# Side-chain replacements in an antibody Fv against MerD

The target was the helix-turn-helix transcription regulator MerD from Methylacidiphilum.

Target sequence: MKVQEKENNQALSILVAGEGKIRVYSLETLSRETGIDTEIIAIYLRMGLIRPCEYSHNDLLFNDDTVFLLKQFERLRLEYKMGFQAIRRFYRILKAL

Starting Fv, numbered sequentially along each chain: VH: QVQLQESGPGLVKPSETLSLTCTVSGFSGGPSFWHWVRQAPGKGLEWLGVILDFGLSAYNTPFTSRLTISVDTSKNQFSLKLSSVTAADTAVYYCARGDFDDFDHWGQGTLVTVSS VL: EIVLTQSPDFQSVTPKEKVTITCRASQSVGSYLHWYQQKPDQSPKLLIKHASTLESGIPSRFSGSGSGTDFTLTINSLEAEDAATYYCQQSNGLPITFGQGTKLEIK

Modelled complex:
């Protein structure tokens, strides 16, 4: 069963059998939660660095794991001055571990 | 000009934990990747792992169960703990600074001997 | 894991001659191949990054070339202080790996 509930104007919560309440984000609420321009988030999505969560179906929805990943990628981009291709290479390497 | 210095016990007993600290001084030019590399006597170089200033880390596969790398930015230090050591862990341990690809600054290295 | 194999393991060379050291990767590393010099009882020193880019402060007699799987470090006119062990290192995949080293002696 899925029950949608707005917790803080930035995200929705859904109820998933066996997992309980899960926070989900649209592209807009993901941008507000992370402070990242939707254009930049779209680049990460196109490059396969983030993916919609399994409850997305025809809605473009993301979960808290995506929020965490975006924050890490943006620290690499802005603090370490890494380009998107370098971040992609680094992330693929990290996942293989 | 950044400088790195390893410190810690030079002798560790088998099955115990090897613990080293790298102290970073001087101007680093911004956030960096902080690596640990070791070299067994008469052998080549072996990469152990990396940590970023904000704590994101990666470890060489054989060490994932025994190795912890941590960073304390308030002290300009990052550290290595390697548990359950054996004689095979006897080596000179280096800390190094770089980006993900290459290591442009190295500490002087410290020999750690694992012996009864 | 990407294995790097250097050749030769050891070389004794006359001063002022040209020295060539090779590094072969077990799979392509693109240009993510770097060279280090290590003198006895010293830490490694970065010489060449990304196959061919000379690190700041390194003498121009050192050069690097290659891409993919076959790489070369060249010392065009060997000097006495160049006696050392040389390592290649790849960063295209994890784990980061080093070649076994090439020890260079001066006759």
């Amino acid at each position: 069963m899925k029950v949608q509930e707005k917790e803080n104007n930035q995200a929705l919560s859904i109820l998933v059998a066996g997992e309980g309440k899960i926070r989900v984000y649209s592209l807009e609420t993901l941008s507000r939660e992370t402070g990242i321009d939707t254009e930049i988030i779209a680049i990460y999505l196109r490059m396969g660095l983030i993916r919609p969560c399994e409850y997305s179906h025809n809605d473009l929805l993301f979960n808290d794991d995506t929020v965490f990943l975006l924050k890490q990628f943006e620290r690499l981009r802005l603090e370490y001055k890494m380009g998107f291709q370098a971040i992609r290479r680094f992330y693929r390497i990290l996942k293989a571990l | 000009q950044v400088q790195l210095q390893e410190s810690g016990p030079g002798l560790v007993k088998p099955s115990e934990t090897l613990s080293l600290t790298c102290t970073v001084s001087g101007f680093s030019g911004g956030p960096s990747f902080w690596h640990w590399v070791r070299q067994a006597p008469g052998k080549g170089l072996e990469w152990l792992g990396v940590i970023l200033d904000f704590g994101l880390s990666a470890y060489n596969t054989p060490f994932t169960s025994r190795l912890t790398i941590s960073v304390d930015t308030s002290k300009n230090q990052f550290s290595l703990k390697l548990s359950s050591v054996t004689a095979a862990d006897t080596a000179v341990y280096y800390c190094a600074r770089g980006d993900f690809d290459d290591f442009d600054h190295w500490g002087q290295g410290t020999l750690v001997t694992v012996s009864s | 894991e990407i294995v790097l194999t250097q050749s030769p393991d050891f070389q004794s060379v006359t001063p002022k001659e040209k020295v060539t050291i090779t590094c072969r990767a077990s799979q392509s590393v693109g240009s993510y191949l770097h060279w280090y010099q290590q003198k006895p009882d010293q830490s490694p020193k970065l010489l060449i990054k990304h196959a061919s880019t000379l690190e700041s402060g390194i003498p121009s007699r050192f050069s690097g070339s290659g891409s993919g799987t076959d790489f070369t470090l060249t010392i065009n006119s060997l000097e006495a202080e160049d006696a050392a062990t040389y390592y290649c290192q790849q960063s295209n995949g994890l784990p980061i790996t080093f070649g076994q080293g090439t020890k260079l002696e001066i006759k």

All structures and changes in binding described here were computed, not measured.

## Heavy L52F and light Y32E

The candidate carrying heavy L52F and light Y32E was predicted to bind much more weakly than the starting design, which remained the running best. Heavy Leu52 had rested against target Tyr80 and Phe90, and light Tyr32 against target Arg89. The candidate could not be placed reliably. Phenylalanine may have crowded the aromatic patch, or glutamate, despite its complementary charge, may have been a poor substitute for a ring beside arginine.

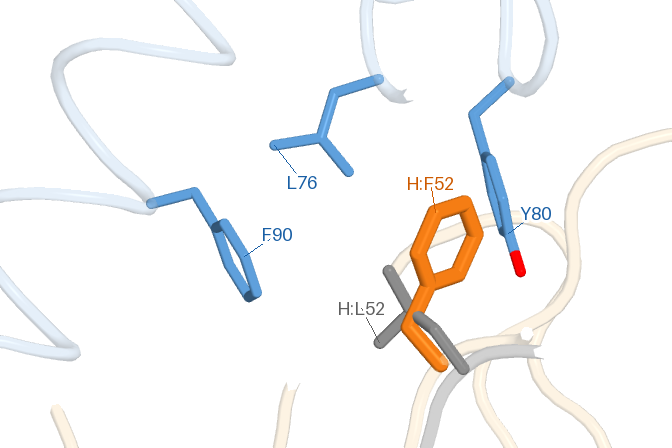
Heavy L52F overlaid on the earlier pose, with the old side chain in gray, the new in orange, and target Leu76, Tyr80 and Phe90 in blue. These views use one predicted model apiece and draw its polar contacts as dashes; a bond that most other predictions lack is treated as absent in the text.

## Heavy F33I and light Y32Q

With heavy F33I and light Y32Q, the Fv was predicted to bind more weakly, and neither replacement was kept. Heavy Phe33 had lain against target Tyr80 and Phe90, while light Tyr32 flanked target Arg89. Both replacements removed a flat aromatic surface, a plausible cost, although no dependable structure emerged to show it.

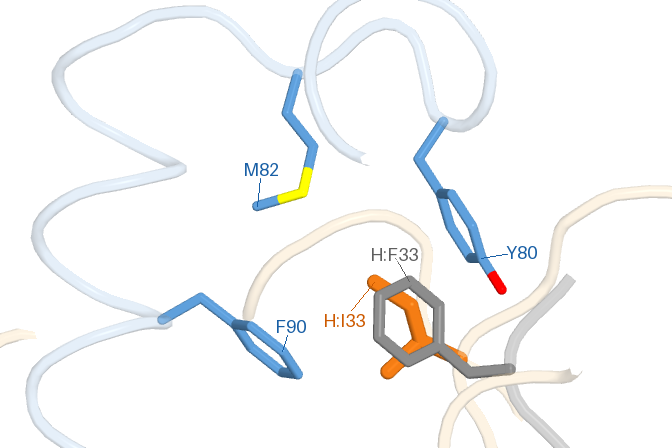
Heavy F33I beside target Tyr80, Met82 and Phe90.

## Heavy L56Q and heavy A58G

Heavy L56Q and A58G gave a candidate predicted to bind far more weakly, leaving the running best unchanged. Heavy Leu56 had contacted target Phe90 and Leu94, whereas heavy Ala58 only grazed target Leu94 and Leu97. The new arrangement was uncertain, but a polar amide may have been ill suited to this hydrophobic surface.

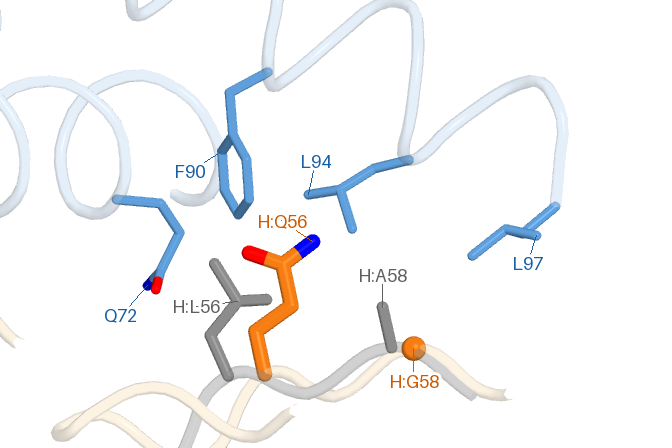
Heavy L56Q and A58G overlaid on the earlier pose, with target Gln72, Phe90, Leu94 and Leu97.

## Heavy Y59F and light Y32R

Much weaker binding was predicted for heavy Y59F with light Y32R, and the pair was discarded. Heavy Tyr59 had scarcely reached target Leu97, while light Tyr32 lay against target Arg89. Repulsion between the new arginine and target Arg89 was a possible cause, though the candidate had no trustworthy placement.

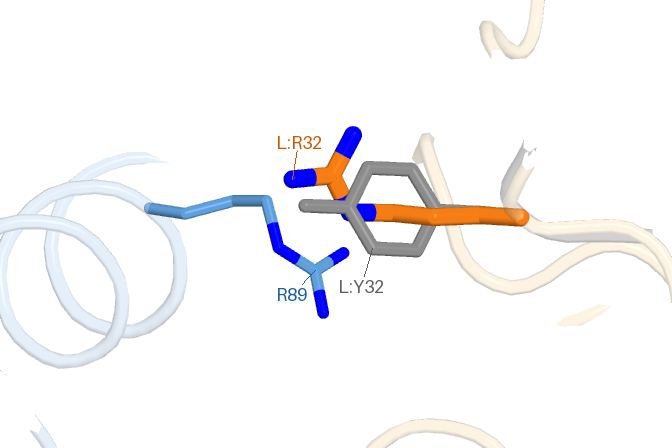
Light Y32R overlaid on the earlier pose, beside target Arg89.

## Heavy F54E and light S91D

A candidate combining heavy F54E and light S91D was predicted to bind much more weakly and was dropped. Heavy Phe54 had covered target Arg75, Leu76 and Tyr80, and the backbone of light Ser91 had hydrogen-bonded to target Arg89. The new contacts could not be resolved. Nearby arginines may have been insufficient compensation for losing a ring and partly burying acidic groups.

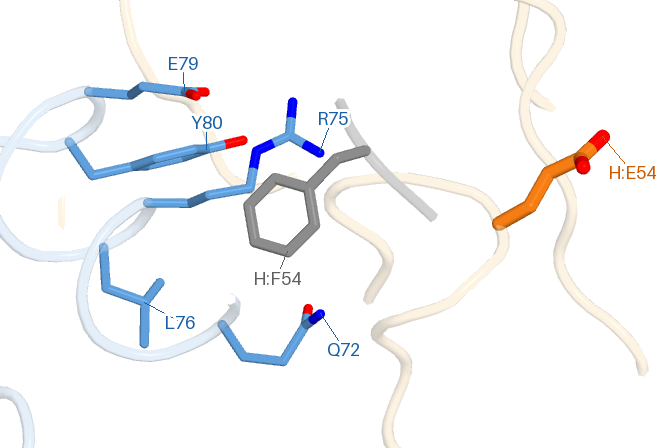
Heavy F54E overlaid on the earlier pose, near target Arg75, Leu76, Glu79 and Tyr80.

## Heavy F33D and light L94V

Heavy F33D with light L94V was predicted to bind far more weakly, so the running best stood. Heavy Phe33 had met target Tyr80 and Phe90, and light Leu94 had met target Ile93 and Leu97. No reliable complex was obtained. Aspartate presumably fitted poorly among aromatic rings, and the shorter valine may have lacked reach.

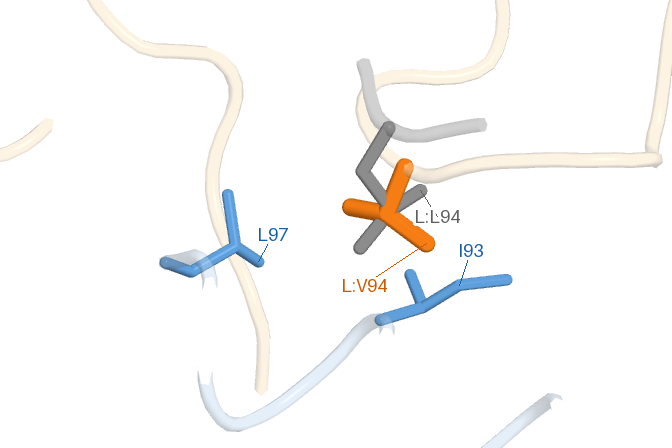
Light L94V overlaid on the earlier pose, with target Ile93 and Leu97.

## Heavy S32L and heavy F54D

After heavy S32L and F54D, the Fv was predicted to bind much more weakly, and both were set aside. Heavy Ser32 had bonded to target Tyr80 through its backbone, and heavy Phe54 had leaned on target Arg75, Leu76 and Tyr80. Although the geometry was uncertain, the result echoed heavy F54E and suggested that an acid could not replace this ring. Neither acid was tested alone.

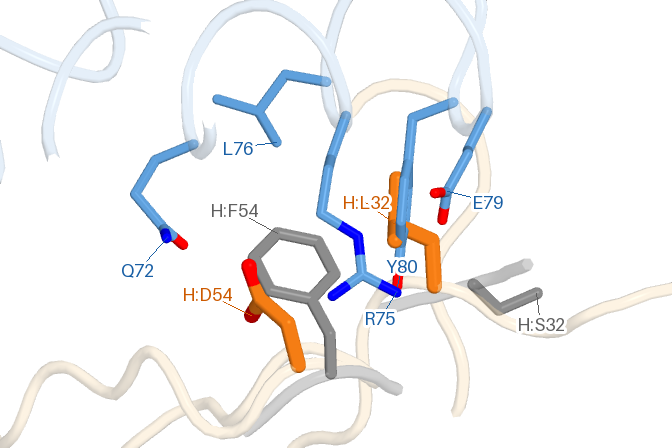
Heavy F54D and S32L overlaid on the earlier pose, near target Arg75, Leu76, Glu79 and Tyr80.

## Heavy A58G and heavy D101E

The candidate with heavy A58G and D101E was predicted to bind much more tightly and became the running best, carrying both replacements forward. Heavy Gly58 brushed target Leu94 and Leu97 as alanine had, and heavy Glu101 preserved the salt bridge to target Arg89. Heavy Pro31 lost contact with target Glu79, as did heavy Leu56 with target Phe90.

These contacts did not explain the gain. The longer glutamate may have reached the arginine more comfortably, or glycine may have relaxed its loop, but their contributions could not be separated. Because heavy A58G was accommodated here, heavy L56Q became the likelier cause of the loss in their earlier pairing.

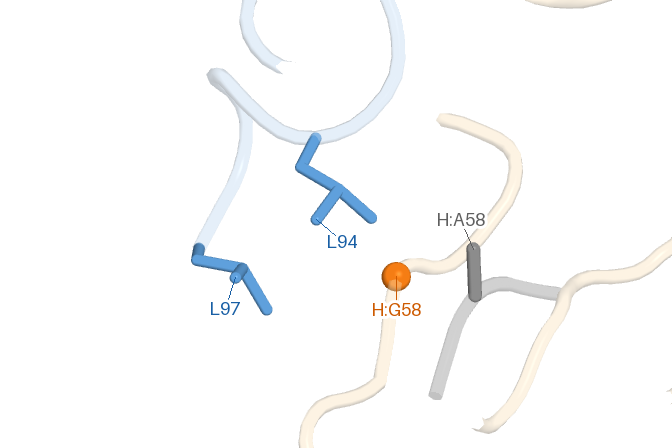
Heavy A58G beside target Leu94 and Leu97.

## Heavy D53S and light L94H

Adding heavy D53S and light L94H produced a candidate predicted to bind more tightly, and both entered the running best. Heavy Ser53 kept the backbone hydrogen bond to target Tyr80 and also bonded to it through its side chain. Light Leu94 had been resting on target Arg92 and Ile93. The histidine formed a backbone-to-backbone hydrogen bond with target Arg92, bonded to the backbone of Ile93, and lay against Ile93, Lys95 and Ala96. Light Asn92 also gained hydrogen bonds to target Arg92. The added polar contacts probably helped, though neither replacement could be credited separately.

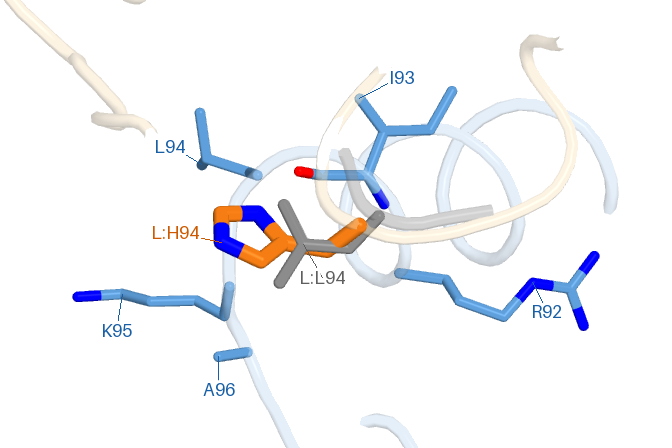
Light L94H among target Arg92, Ile93, Leu94, Lys95 and Ala96.

## Heavy S57D and heavy E101L

Predicted binding was essentially unchanged by heavy S57D and E101L, which were not adopted. Heavy Ser57 had only skimmed target Leu94, whereas aspartate made a salt bridge and a backbone hydrogen bond to target Lys95. Heavy Leu101 exchanged the salt bridge with target Arg89 for packing against Phe90 and Ile93, and neighboring contacts shifted. The gains and losses may have cancelled.

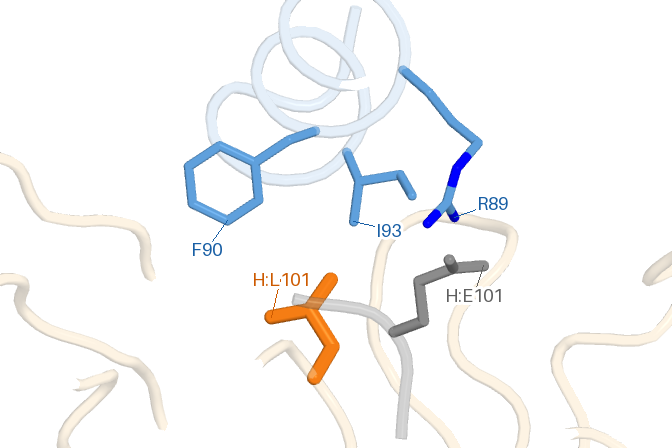
Heavy E101L with target Arg89, Phe90 and Ile93.

## Heavy F100L and heavy E101L

The Fv bearing heavy F100L and E101L was predicted to bind more weakly and was not retained. Heavy Phe100 had spanned target Met82, Ala86, Arg89, Phe90 and Ile93, but leucine made only glancing contact with Met82 and Phe90. Heavy Leu101 again settled on target Phe90 and Ile93 at the expense of the salt bridge, and light Asn92 and His94 lost hydrogen bonds to target Arg92. The new packing apparently could not offset these losses.

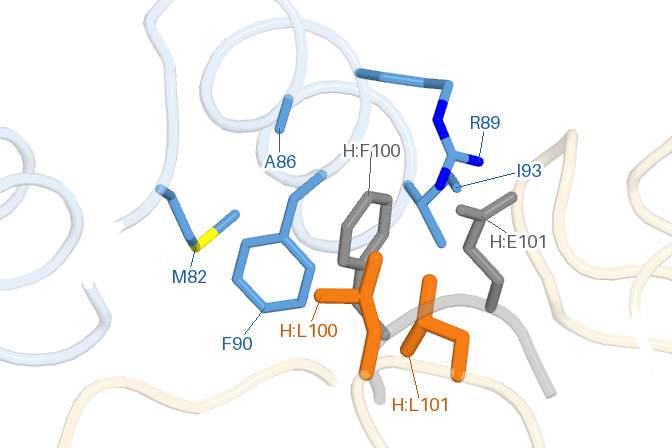
Heavy F100L and E101L with target Met82, Ala86, Arg89, Phe90 and Ile93.

## Heavy E101L and light S31N

Paired with light S31N, heavy E101L was predicted to bind more weakly, and the running best was unchanged. Light residue 31 made no persistent target contact before or after. Heavy Leu101 traded the salt bridge for contact with target Phe90 and Ile93, while heavy Phe100 lost its packing against target Arg89. This suggested that removing the acid carried a cost, which heavy S57D may have offset earlier.

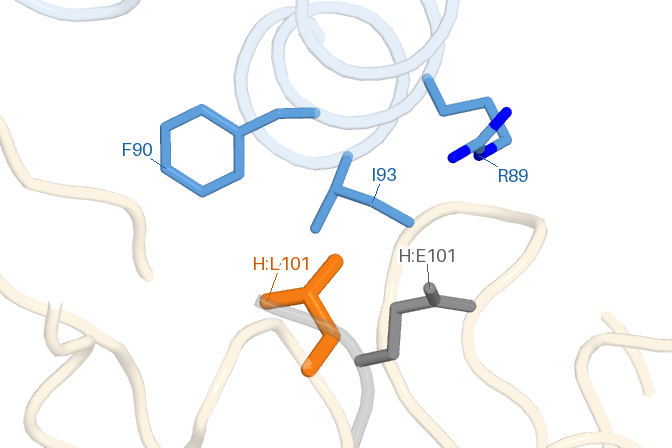
Heavy E101L near target Arg89, Phe90 and Ile93.

## Heavy P31S and heavy S32D

The candidate with heavy P31S and S32D was predicted to bind about as tightly as the running best and did not displace it. Heavy Ser31 stayed against target Tyr80 and added a hydrogen bond to the backbone of target Glu79. Heavy Asp32 preserved the backbone bond to target Tyr80. Losses elsewhere may have balanced the addition, since heavy Leu52 left target Leu76 and light His94 lost its backbone bond with target Arg92.

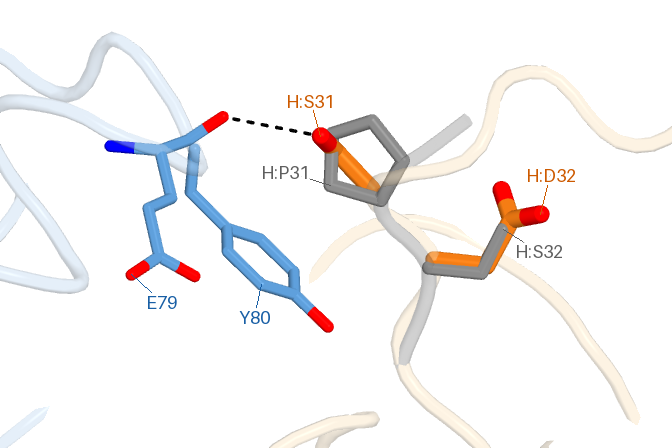
Heavy P31S and S32D beside target Glu79 and Tyr80.

## Light S91W and light H94E

Light S91W and H94E yielded a candidate predicted to bind far more weakly, and it was rejected. Light Trp91 lay against target Phe90 and Ile93 but lacked serine's backbone hydrogen bond to target Arg89. Light Glu94 merely rested on target Arg92, without histidine's hydrogen bonds. Heavy Phe100 and light Ile96 lost contact with target Ile93, while other heavy-chain residues gained contacts with target Ile93 and Lys95. The bulky indole, the loss of histidine, or both may have shifted the Fv into a less favorable position.

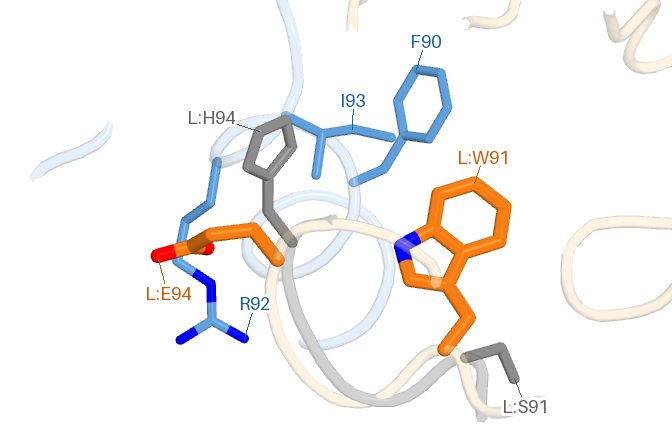
Light H94E and S91W near target Phe90, Arg92 and Ile93, with the earlier binder overlaid on the new pose.

## Heavy S32N and light Y32F

Heavy S32N and light Y32F left predicted binding about the same and were not carried forward. Heavy Asn32 maintained the backbone bond to target Tyr80. Light Phe32 gave up tyrosine's hydrogen bond to target Arg89 but remained against it. Together with the earlier nonaromatic replacements, this suggested that the ring mattered more than its hydroxyl.

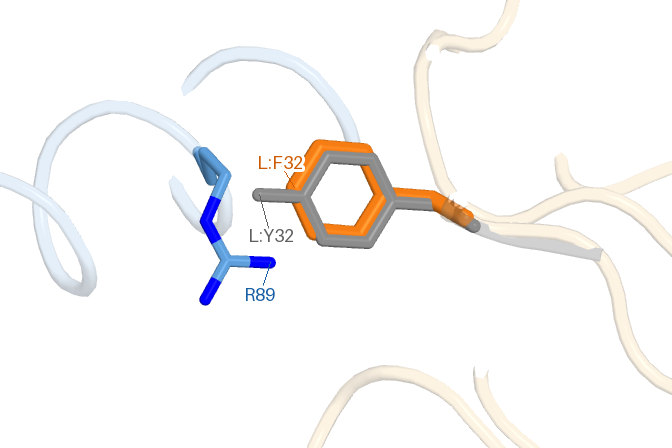
Light Y32F beside target Arg89.

## Heavy S53T and heavy F100L

With heavy S53T and F100L, the candidate was predicted to bind more weakly, and neither was kept. Heavy Thr53 reproduced serine's hydrogen bonds to target Tyr80. Heavy Leu100 still reached target Met82 and Phe90 but no longer Ala86, Arg89 or Ile93. Heavy Phe33 also left target Met82, and light His94 lost its backbone bond with target Arg92. The smaller footprint at heavy position 100 seemed the likelier cause, consistent with its earlier pairing.

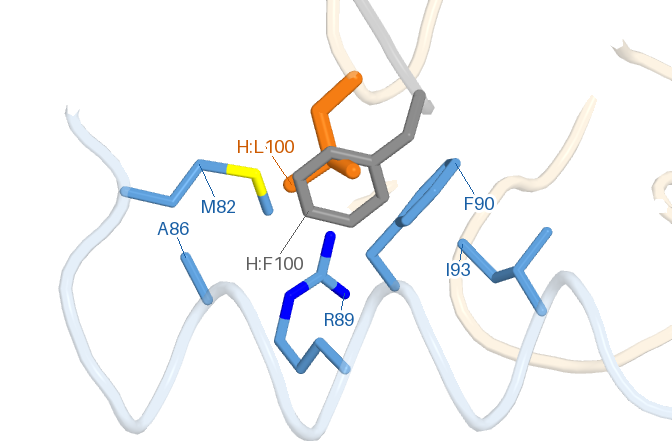
Heavy F100L with target Met82, Ala86, Arg89, Phe90 and Ile93.

## The final design and the preferences of MerD

The best design overall carried heavy D53S, A58G and D101E with light L94H. It was predicted to bind much more tightly than the start, and its interface was modelled with moderate confidence.

Final Fv: VH: QVQLQESGPGLVKPSETLSLTCTVSGFSGGPSFWHWVRQAPGKGLEWLGVILSFGLSGYNTPFTSRLTISVDTSKNQFSLKLSSVTAADTAVYYCARGDFEDFDHWGQGTLVTVSS VL: EIVLTQSPDFQSVTPKEKVTITCRASQSVGSYLHWYQQKPDQSPKLLIKHASTLESGIPSRFSGSGSGTDFTLTINSLEAEDAATYYCQQSNGHPITFGQGTKLEIK

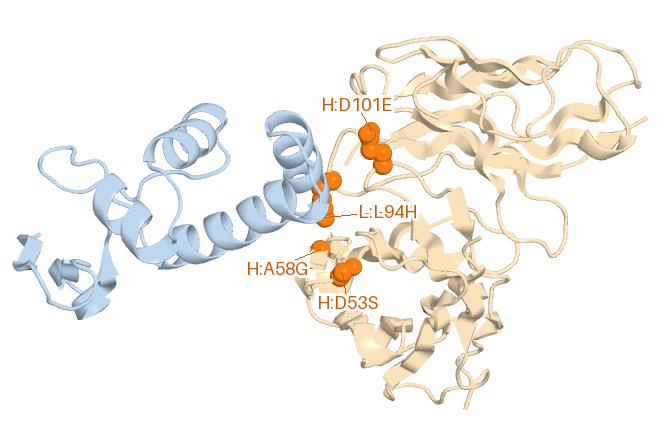
The final complex, with the target in pale blue, the binder in pale orange and side chains differing from the start as orange spheres.

The predictions favored a hydrophobic core over target Leu76, Tyr80, Phe90, Ile93 and Leu94, supplied by aromatic rings at heavy positions 33, 54 and 100 and leucines at heavy 52 and 56. Target Arg89 was best served by glutamate at heavy 101, a ring at light 32 and the backbone of light Ser91. The favored design also placed a small hydroxyl side chain at heavy 53 beside target Tyr80, glycine at heavy 58, and histidine at light 94 along the backbone of target Arg92 and Ile93. Heavy 31 and 32 tolerated small polar residues.

Because replacements came in pairs, these preferences remained inferences. The predictions argued against charged or polar groups in the core, a smaller residue at heavy 100, added bulk at heavy 52 or light 91, and removal of the ring at light 32.